# Nanobody variants against the alkaline proteinase inhibitor

The target was the alkaline proteinase inhibitor of Photorhabdus laumondii subsp. laumondii.

Target sequence: SSLVLPHASELKGVWQLSDKHQQCDVLLTDHPLPEGSIWSLNGDNDCLAYMFGEVPAGWRPTPDGLTITDEQGSGLAFFAHEPDGWFARFADGRELMIKPNKTSKKNE

Starting nanobody, numbered sequentially along the chain: QLQLVESGGGLVQAGGSMRLSCAASGSISNYIMGWHRQAPGKQRELVAAIYGGGTTYDDSVKGRFTISRDNTKNTVYLQMNSLKVEDTAVYYCARYGNGGNSYTYWGQGTQVTVSS

Modelled complex:
């Protein structure tokens, strides 16, 4: 695809992750994990395990989105950038959303 | 209700150093903590954030600023070295939500002014 691949420095930061029942924040860092193809993430492991079915270890930019991964770099969820947010949709019908935890004056 | 109180701001010459502190009235250990800043006429921006041993920094401060935390004192710090005039801003401490508490708390801010 000729889609735009965002740089990790553009996406690093604090993000709000949610489904229809819960939300929690996750810290996307630009510190590489030993595999060298993913960057580390941090957050409340109980909430993250609820969202992804296991505790994720990393993340990477992907074309028009970002992917949350396990410690081996395997994708747990791909979040595609859409007008109303960034969404991961699964075969069983479940949906997750992630968005930057914005701190602009417009959010007042 | 959690309260966050920043301290350590003031006037400093370019090239100087300053350390900001943020004391929380409750636990910070299972929360992302962050420092943001807002310069006049600009949007508030993330400066640095920390959870456990993981950190991230805005590229403009990387190598000059260091975020750290002391969970036993419920305090987060921002060490600012090699300060530049463009670092002038109100600096805000934040405790972000987690699965048990989704609300983000903000301090009232502390002014940092870097003079040339």
């Amino acid at each position: 695809s000729s889609l735009v691949l965002p740089h990790a420095s553009e996406l690093k930061g604090v993000w709000q992750l949610s489904d229809k029942h819960q939300q929690c924040d996750v810290l996307l860092t630009d510190h590489p994990l030993p595999e060298g193809s993913i960057w580390s993430l941090n957050g409340d492991n109980d909430c993250l395990a609820y969202m992804f079915g296991e505790v994720p270890a990393g993340w990477r930019p992907t074309p028009d989105g970002l992917t949350i991964t396990d410690e081996q770099g395997s994708g747990l969820a791909f979040f595609a950038h859409e007008p109303d947010g960034w969404f991961a949709r699964f075969a069983d019908g479940r949906e997750l959303m992630i968005k930057p935890n914005k701190t602009s004056k417009k959010n007042e | 209700q959690l309260q966050l109180v920043e301290s350590g701001g003031g006037l400093v010459q370019a090239g100087g150093s300053m350390r900001l502190s943020c004391a929380a009235s409750g636990s910070i250990s299972n929360y992302i903590m962050g420092w943001h800043r807002q310069a006049p006429g600009k949007q508030r921006e993330l400066v640095a954030a920390i959870y456990g041993g993981g950190t991230t920094y805005d590229d403009s401060v990387k190598g000059r600023f260091t975020i750290s935390r002391d969970n036993t004192k419920n305090t987060v710090y921002l060490q600012m070295n090699s300060l530049k005039v463009e670092d002038t801003a109100v600096y805000y401490c934040a405790r972000y939500g987690n699965g048990g508490n989704s609300y983000t708390y903000w301090g009232q801010g502390t002014q940092v002014t870097v003079s040339s």

All structures and binding effects here were predicted by a model, and experiments might show otherwise.

Round 1. N30G and Y51G removed a CDR1 asparagine that grazed target D44 and a CDR2 tyrosine that lay against target N42 and G43. Predicted affinity increased slightly, making this the baseline. The binder's G52, G53 and G54 backbones now hydrogen-bonded to target N42, perhaps because losing the ring let the loop settle closer.

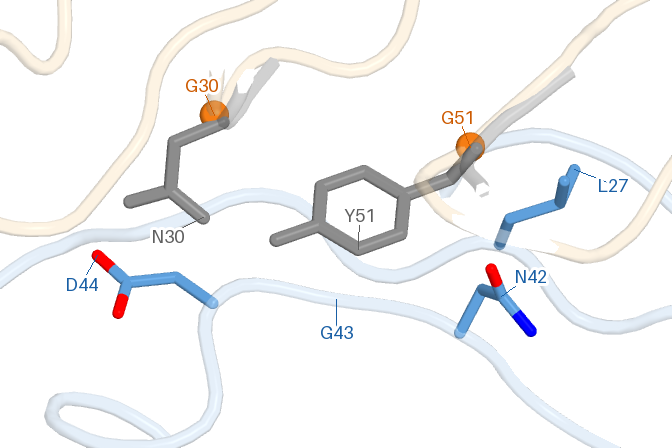
Y51G and N30G near target L27, N42, G43 and D44, with old side chains gray, new ones orange and target residues blue. Throughout, dashed lines are the polar contacts of just the one model drawn; the text counts only contacts that most of the models share.

Round 2. G53H, Y96F and T104H changed a glycine bonded to target N42, a tyrosine against target V14, D25 and N101, and a threonine brushing the last two. Predicted affinity held about level, and the baseline stayed. The histidines added hydrogen bonds to target N42 and D25 while F96 lost target N101, so gains and losses may have cancelled.

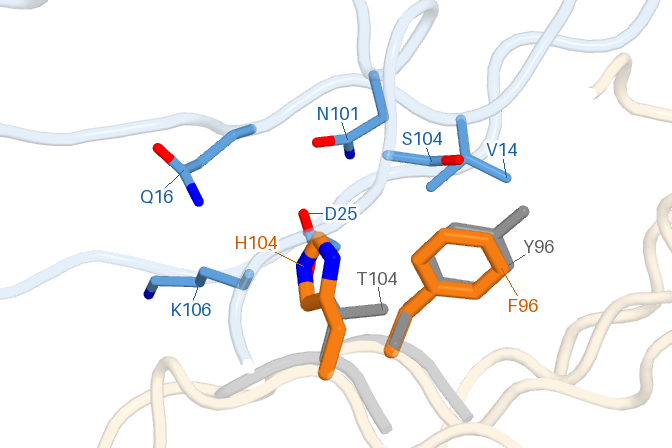
Y96F and T104H near target V14, D25 and N101.

Round 3. A49F and T56L enlarged two CDR2 residues, one skimming target V14 and L27, the other resting on L27. The pair was predicted to impair binding greatly and was dropped. Both packed more extensively, but the binder's G53, G54 and Y57 lost backbone hydrogen bonds, suggesting that the bulk displaced the loop.

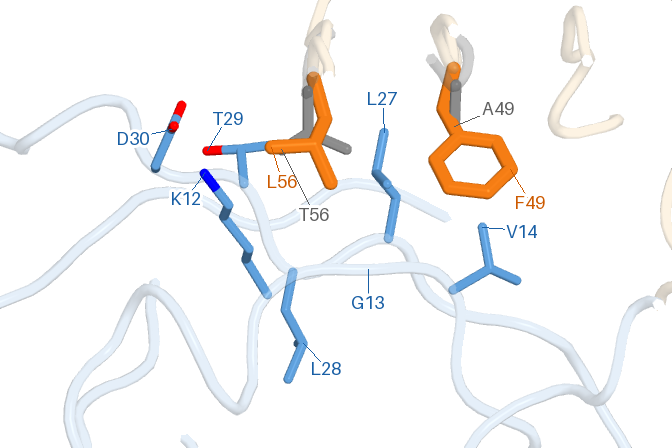
T56L and A49F near target K12, V14, L27 and D30.

Round 4. I32M, G54T and Y96R altered the isoleucine on target D25, V26 and L27, a glycine bonded to target N42, and the tyrosine over target V14. Predicted affinity decreased sharply, so the baseline stood. No reliable pose emerged to explain why, though disrupted hydrophobic packing was plausible.

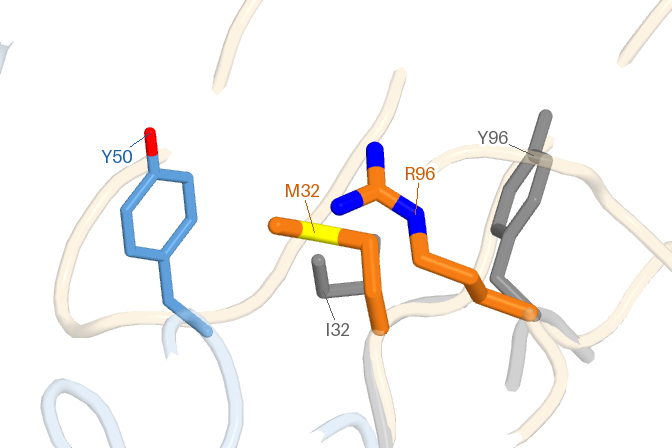
I32M and Y96R near target Y50, with the old binder laid onto the new pose.

Round 5. I50L and G53H replaced an isoleucine just reaching target L27 and a glycine bonded to target N42. The swaps were expected to reduce affinity slightly and were not kept. H53 preserved its backbone bond, but the binder's G54 lost its own, possibly through a small loop shift.

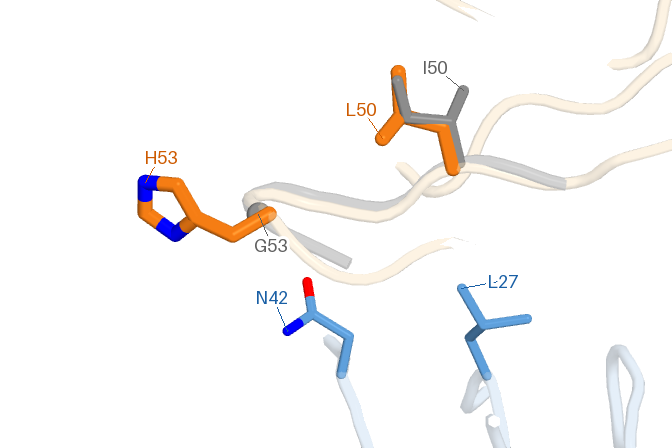
G53H and I50L near target L27 and N42.

Round 6. T56R, Y57R and N98K put positive charges at positions that contacted target L27, K12 and D44, respectively. They were predicted to impair binding severely and were discarded. The binder could not be placed with confidence, so repulsion from target K12 remained only a guess.

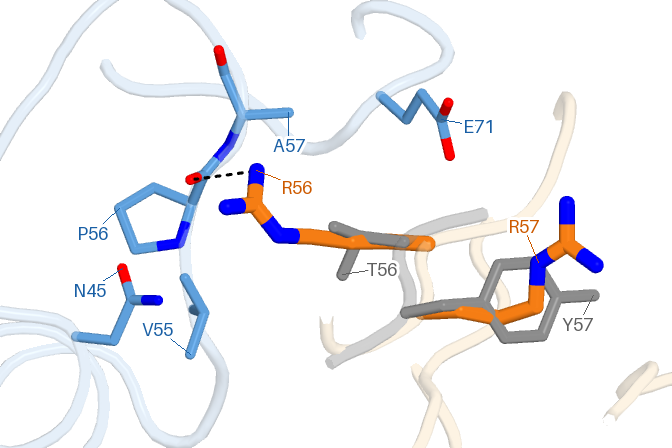
T56R and Y57R near target N45, V55 and E71, with the old binder laid onto the new pose.

Round 7. T56V exchanged a hydroxyl for a methyl on the residue lying against target L27. This single swap was predicted to improve binding and entered the baseline. Valine kept that contact and also packed against target K12. Its nonpolar surface probably suited the leucine and the lysine's hydrocarbon stem without demanding more room.

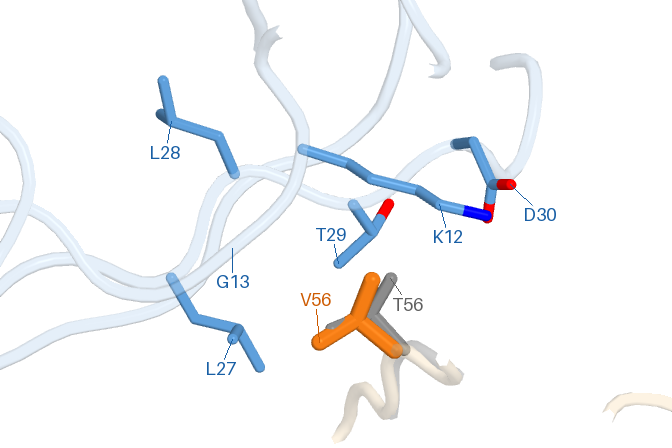
T56V near target K12, L27 and T29.

Round 8. I32Y, A49M and G52Y enlarged the isoleucine on target D25 to L27, the alanine near target V14, and a glycine bonded to target N42. Predicted affinity decreased steeply, and the baseline was retained. Crowding seemed plausible, but there was no trustworthy pose to inspect.

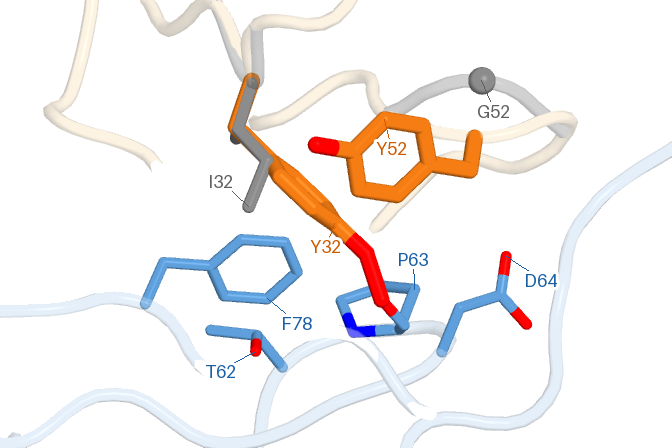
I32Y and G52Y near target T62, P63, D64 and F78, with the old binder laid onto the new pose.

Round 9. T55W, V56M and G97N changed a threonine grazing target H31, the valine on target K12 and L27, and a glycine paired with the backbone of target D25. Predicted affinity hardly moved, and none was kept. W55 hydrogen-bonded to target H31, M56 still packed and N97 reached target Q23, but two lost bonds to target N42 may have offset the gains.

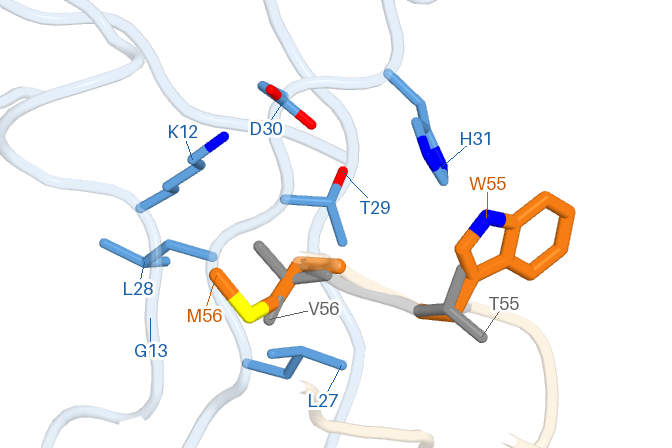
V56M and T55W near target K12, L27 and H31.

Round 10. G51D, G54V and G99S replaced three glycines: the first brushed target N42, and the others made backbone bonds to target N42 and D44. Together they were expected to enhance affinity slightly and became the baseline. D51 hydrogen-bonded to target N42 and G43, V54 leaned on that asparagine, and S99 added a bond to target D44. These gains apparently outweighed the backbone bonds lost from CDR2.

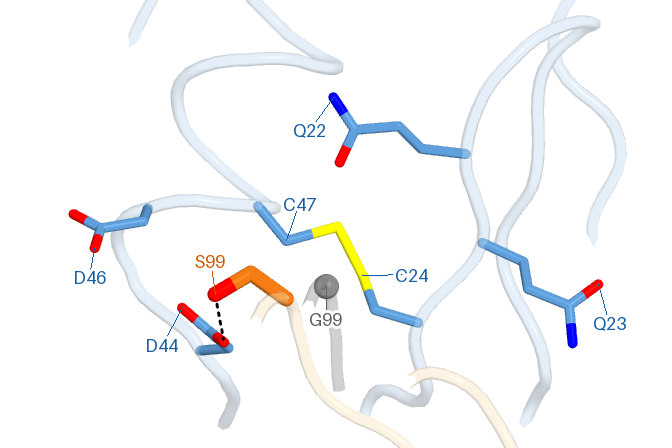
G99S near target Q23, D44 and C47.

Round 11. G97Y, S99H and Y105L altered CDR3 residues bonded to target D25 and D44, plus a tyrosine with no lasting contact. Predicted affinity decreased, leaving the baseline in place. The new rings made additional contacts, including target C24 and C47, but D51 lost target G43 and V54 lost target N42. Bulk in CDR3 may have disturbed the seating of CDR2.

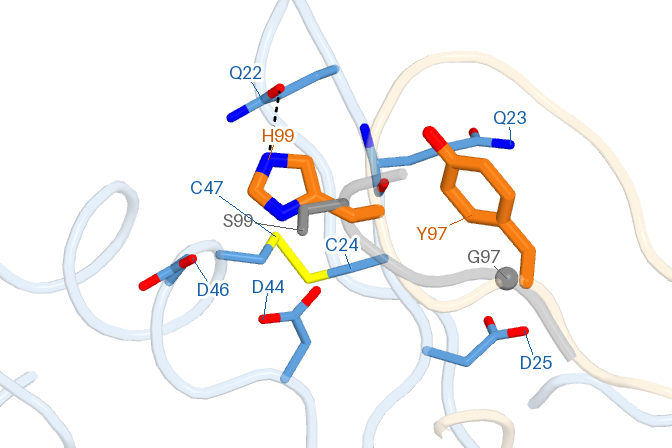
S99H and G97Y near target Q23, C24, D44 and C47.

Round 12. V56H and S102T replaced the valine on target K12, L27 and T29 and the serine on target Q23. They were expected to reduce affinity greatly and were set aside. H56 traded target T29 for G13, T102 lost its backbone bond, and two bonds to target D25 disappeared. A polar ring perhaps suited the L27 patch poorly, although neither swap was tested alone.

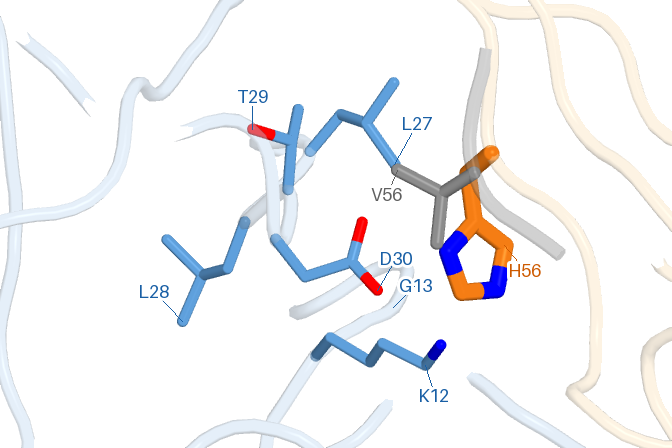
V56H near target K12, G13, L27 and T29.

Round 13. S102P changed the serine that packed against target Q23 and bonded to it through the backbone. Predicted affinity was essentially unchanged, as was the baseline. Proline kept both contacts, suggesting that the hydroxyl was dispensable.

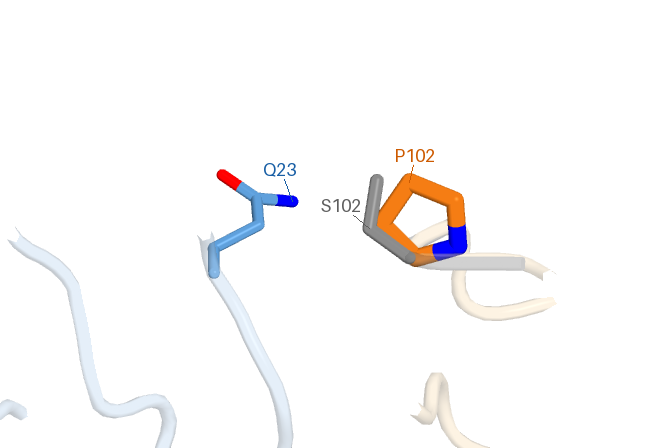
S102P beside target Q23.

Round 14. D51T, G97Y and N98R changed the aspartate bonded to target N42 and G43, the glycine paired with target D25, and the asparagine on target D44. A large decrease in predicted affinity ruled them out. T51 packed without hydrogen bonding, and although Y97 spread across target Q16 and Q23 to D25, the binder's S99 and S102 lost backbone bonds. Extra packing seemingly could not replace these polar anchors.

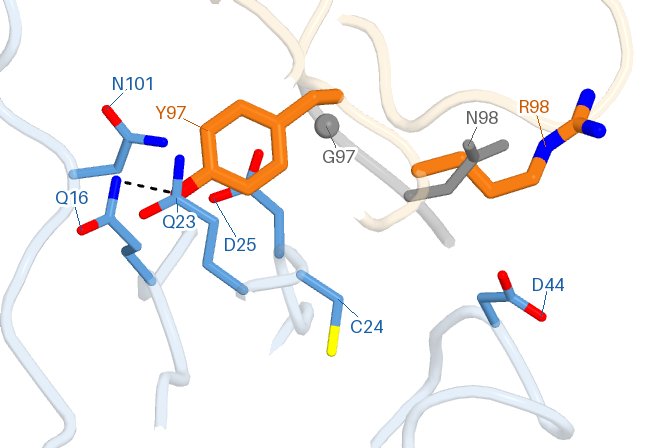
G97Y and N98R near target Q16, Q23, D25 and D44.

Round 15. Y96S and S99N replaced the ring on target V14, D25 and N101 and the serine bonded to target D44. The pair was predicted to impair binding greatly and was dropped. S96 bonded to target N101 but no longer covered V14, while N99 lost both bonds to target D44. Either loss could have been responsible.

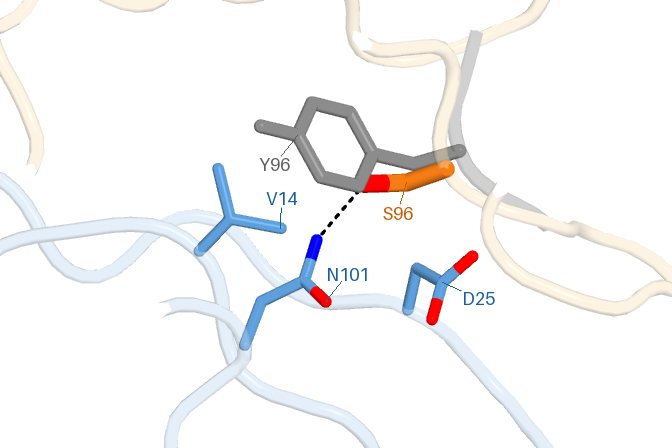
Y96S near target V14, D25 and N101.

Round 16. D51Y, S99G and S102N altered residues hydrogen-bonded to target N42, D44 and Q23, respectively. Predicted affinity decreased, and the baseline held. N102 preserved the serine's contacts, but Y51 and G99 gave up side-chain bonds to target N42 and D44, a likely source of the cost.

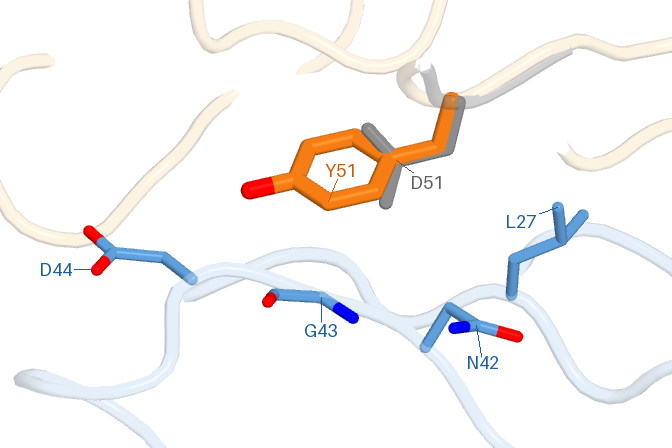
D51Y near target N42, G43 and D44.

Round 17. G100Y and N101D changed a CDR3 glycine that skimmed target D44 and an asparagine with no stable partner. They were predicted to improve binding slightly and were carried forward. Neither new residue engaged the target any more than before, so the contacts did not explain the gain.

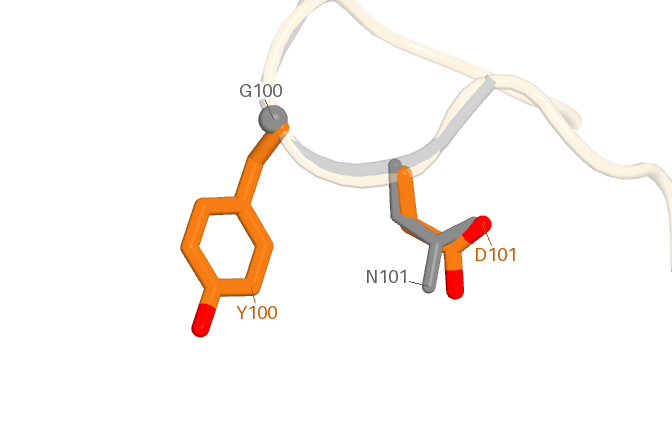
G100Y and N101D, with no target residue close enough to draw.

Round 18. S99R and Y103G replaced the serine bonded to target D44 and a tyrosine against target K105. With predicted affinity about the same, the baseline remained. R99 kept the backbone bond to target D44 and reached target Q22 and C47, perhaps compensating for the lost hydroxyl and ring.

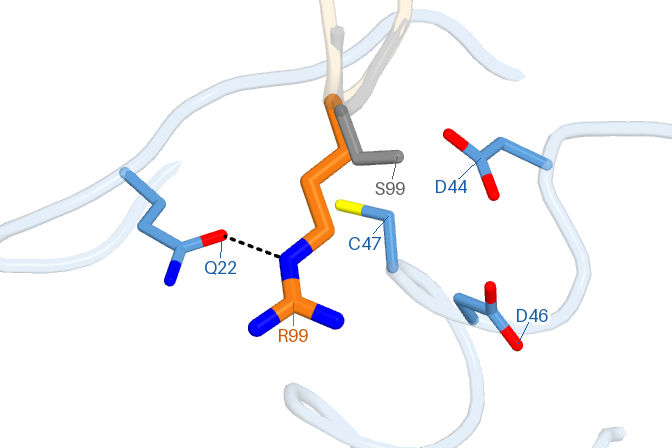
S99R near target Q22, D44 and C47.

Round 19. D51L, Y103H and Y105N changed the aspartate bonded to target N42 and G43, the tyrosine on target K105, and a tyrosine without a regular partner. They were expected to reduce affinity and were not adopted. L51 packed in the same place without hydrogen bonds, and H103 lost the lysine contact; both losses may have mattered.

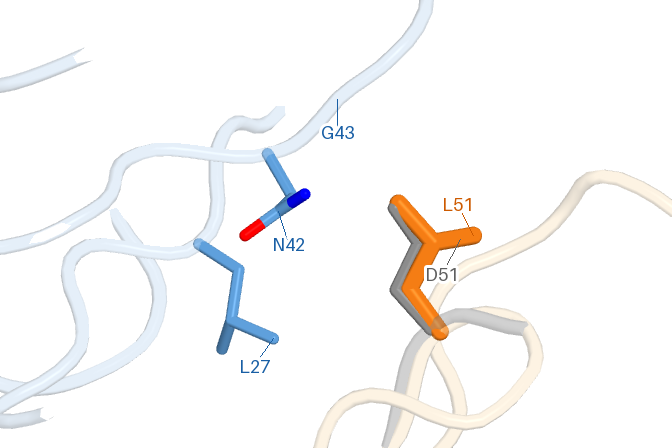
D51L near target L27, N42 and G43.

The best design came from round 17 and differed from the start by N30G, Y51D, G54V, T56V, G99S, G100Y and N101D. Its predicted affinity was far higher, and its interface was modelled with confidence.

Final sequence: QLQLVESGGGLVQAGGSMRLSCAASGSISGYIMGWHRQAPGKQRELVAAIDGGVTVYDDSVKGRFTISRDNTKNTVYLQMNSLKVEDTAVYYCARYGNSYDSYTYWGQGTQVTVSS

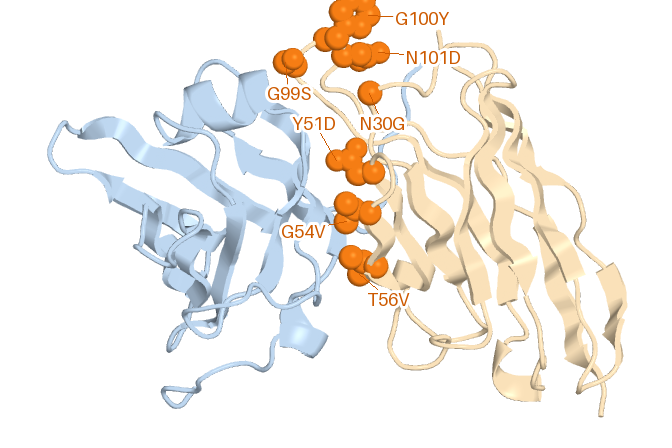
The final complex, with the target pale blue, the binder pale orange and side chains that differ from the start as orange spheres.

The predictions favored nonpolar cover for target V14 and L27, supplied by the binder's I32, V56 and an aromatic ring at 96. T56V was the only gain traced to a single swap. Methionine at 56 appeared tolerable, whereas combinations containing leucine, histidine or arginine there fared far worse.

Around that patch, they favored compact hydrogen-bonding residues: aspartate at 51 for target N42 and G43, supported by V54; glycine at 97 for backbone pairing with target D25; and serine at 99 for target D44. Asparagine at 97, arginine at 99 and proline at 102 appeared acceptable, each keeping its backbone bonds. The binder's Y57 backbone held target K12, while framework D59 and K62, never varied, formed salt bridges with target K12 and D30.

The predictions argued against bulky additions at binder positions 49 and 52, tyrosine at 97, replacing I32 or D51, removing the ring at 96, and placing arginines near target K12, though all of this rested on combined swaps. Added packing seldom helped when it cost the loops their hydrogen bonds.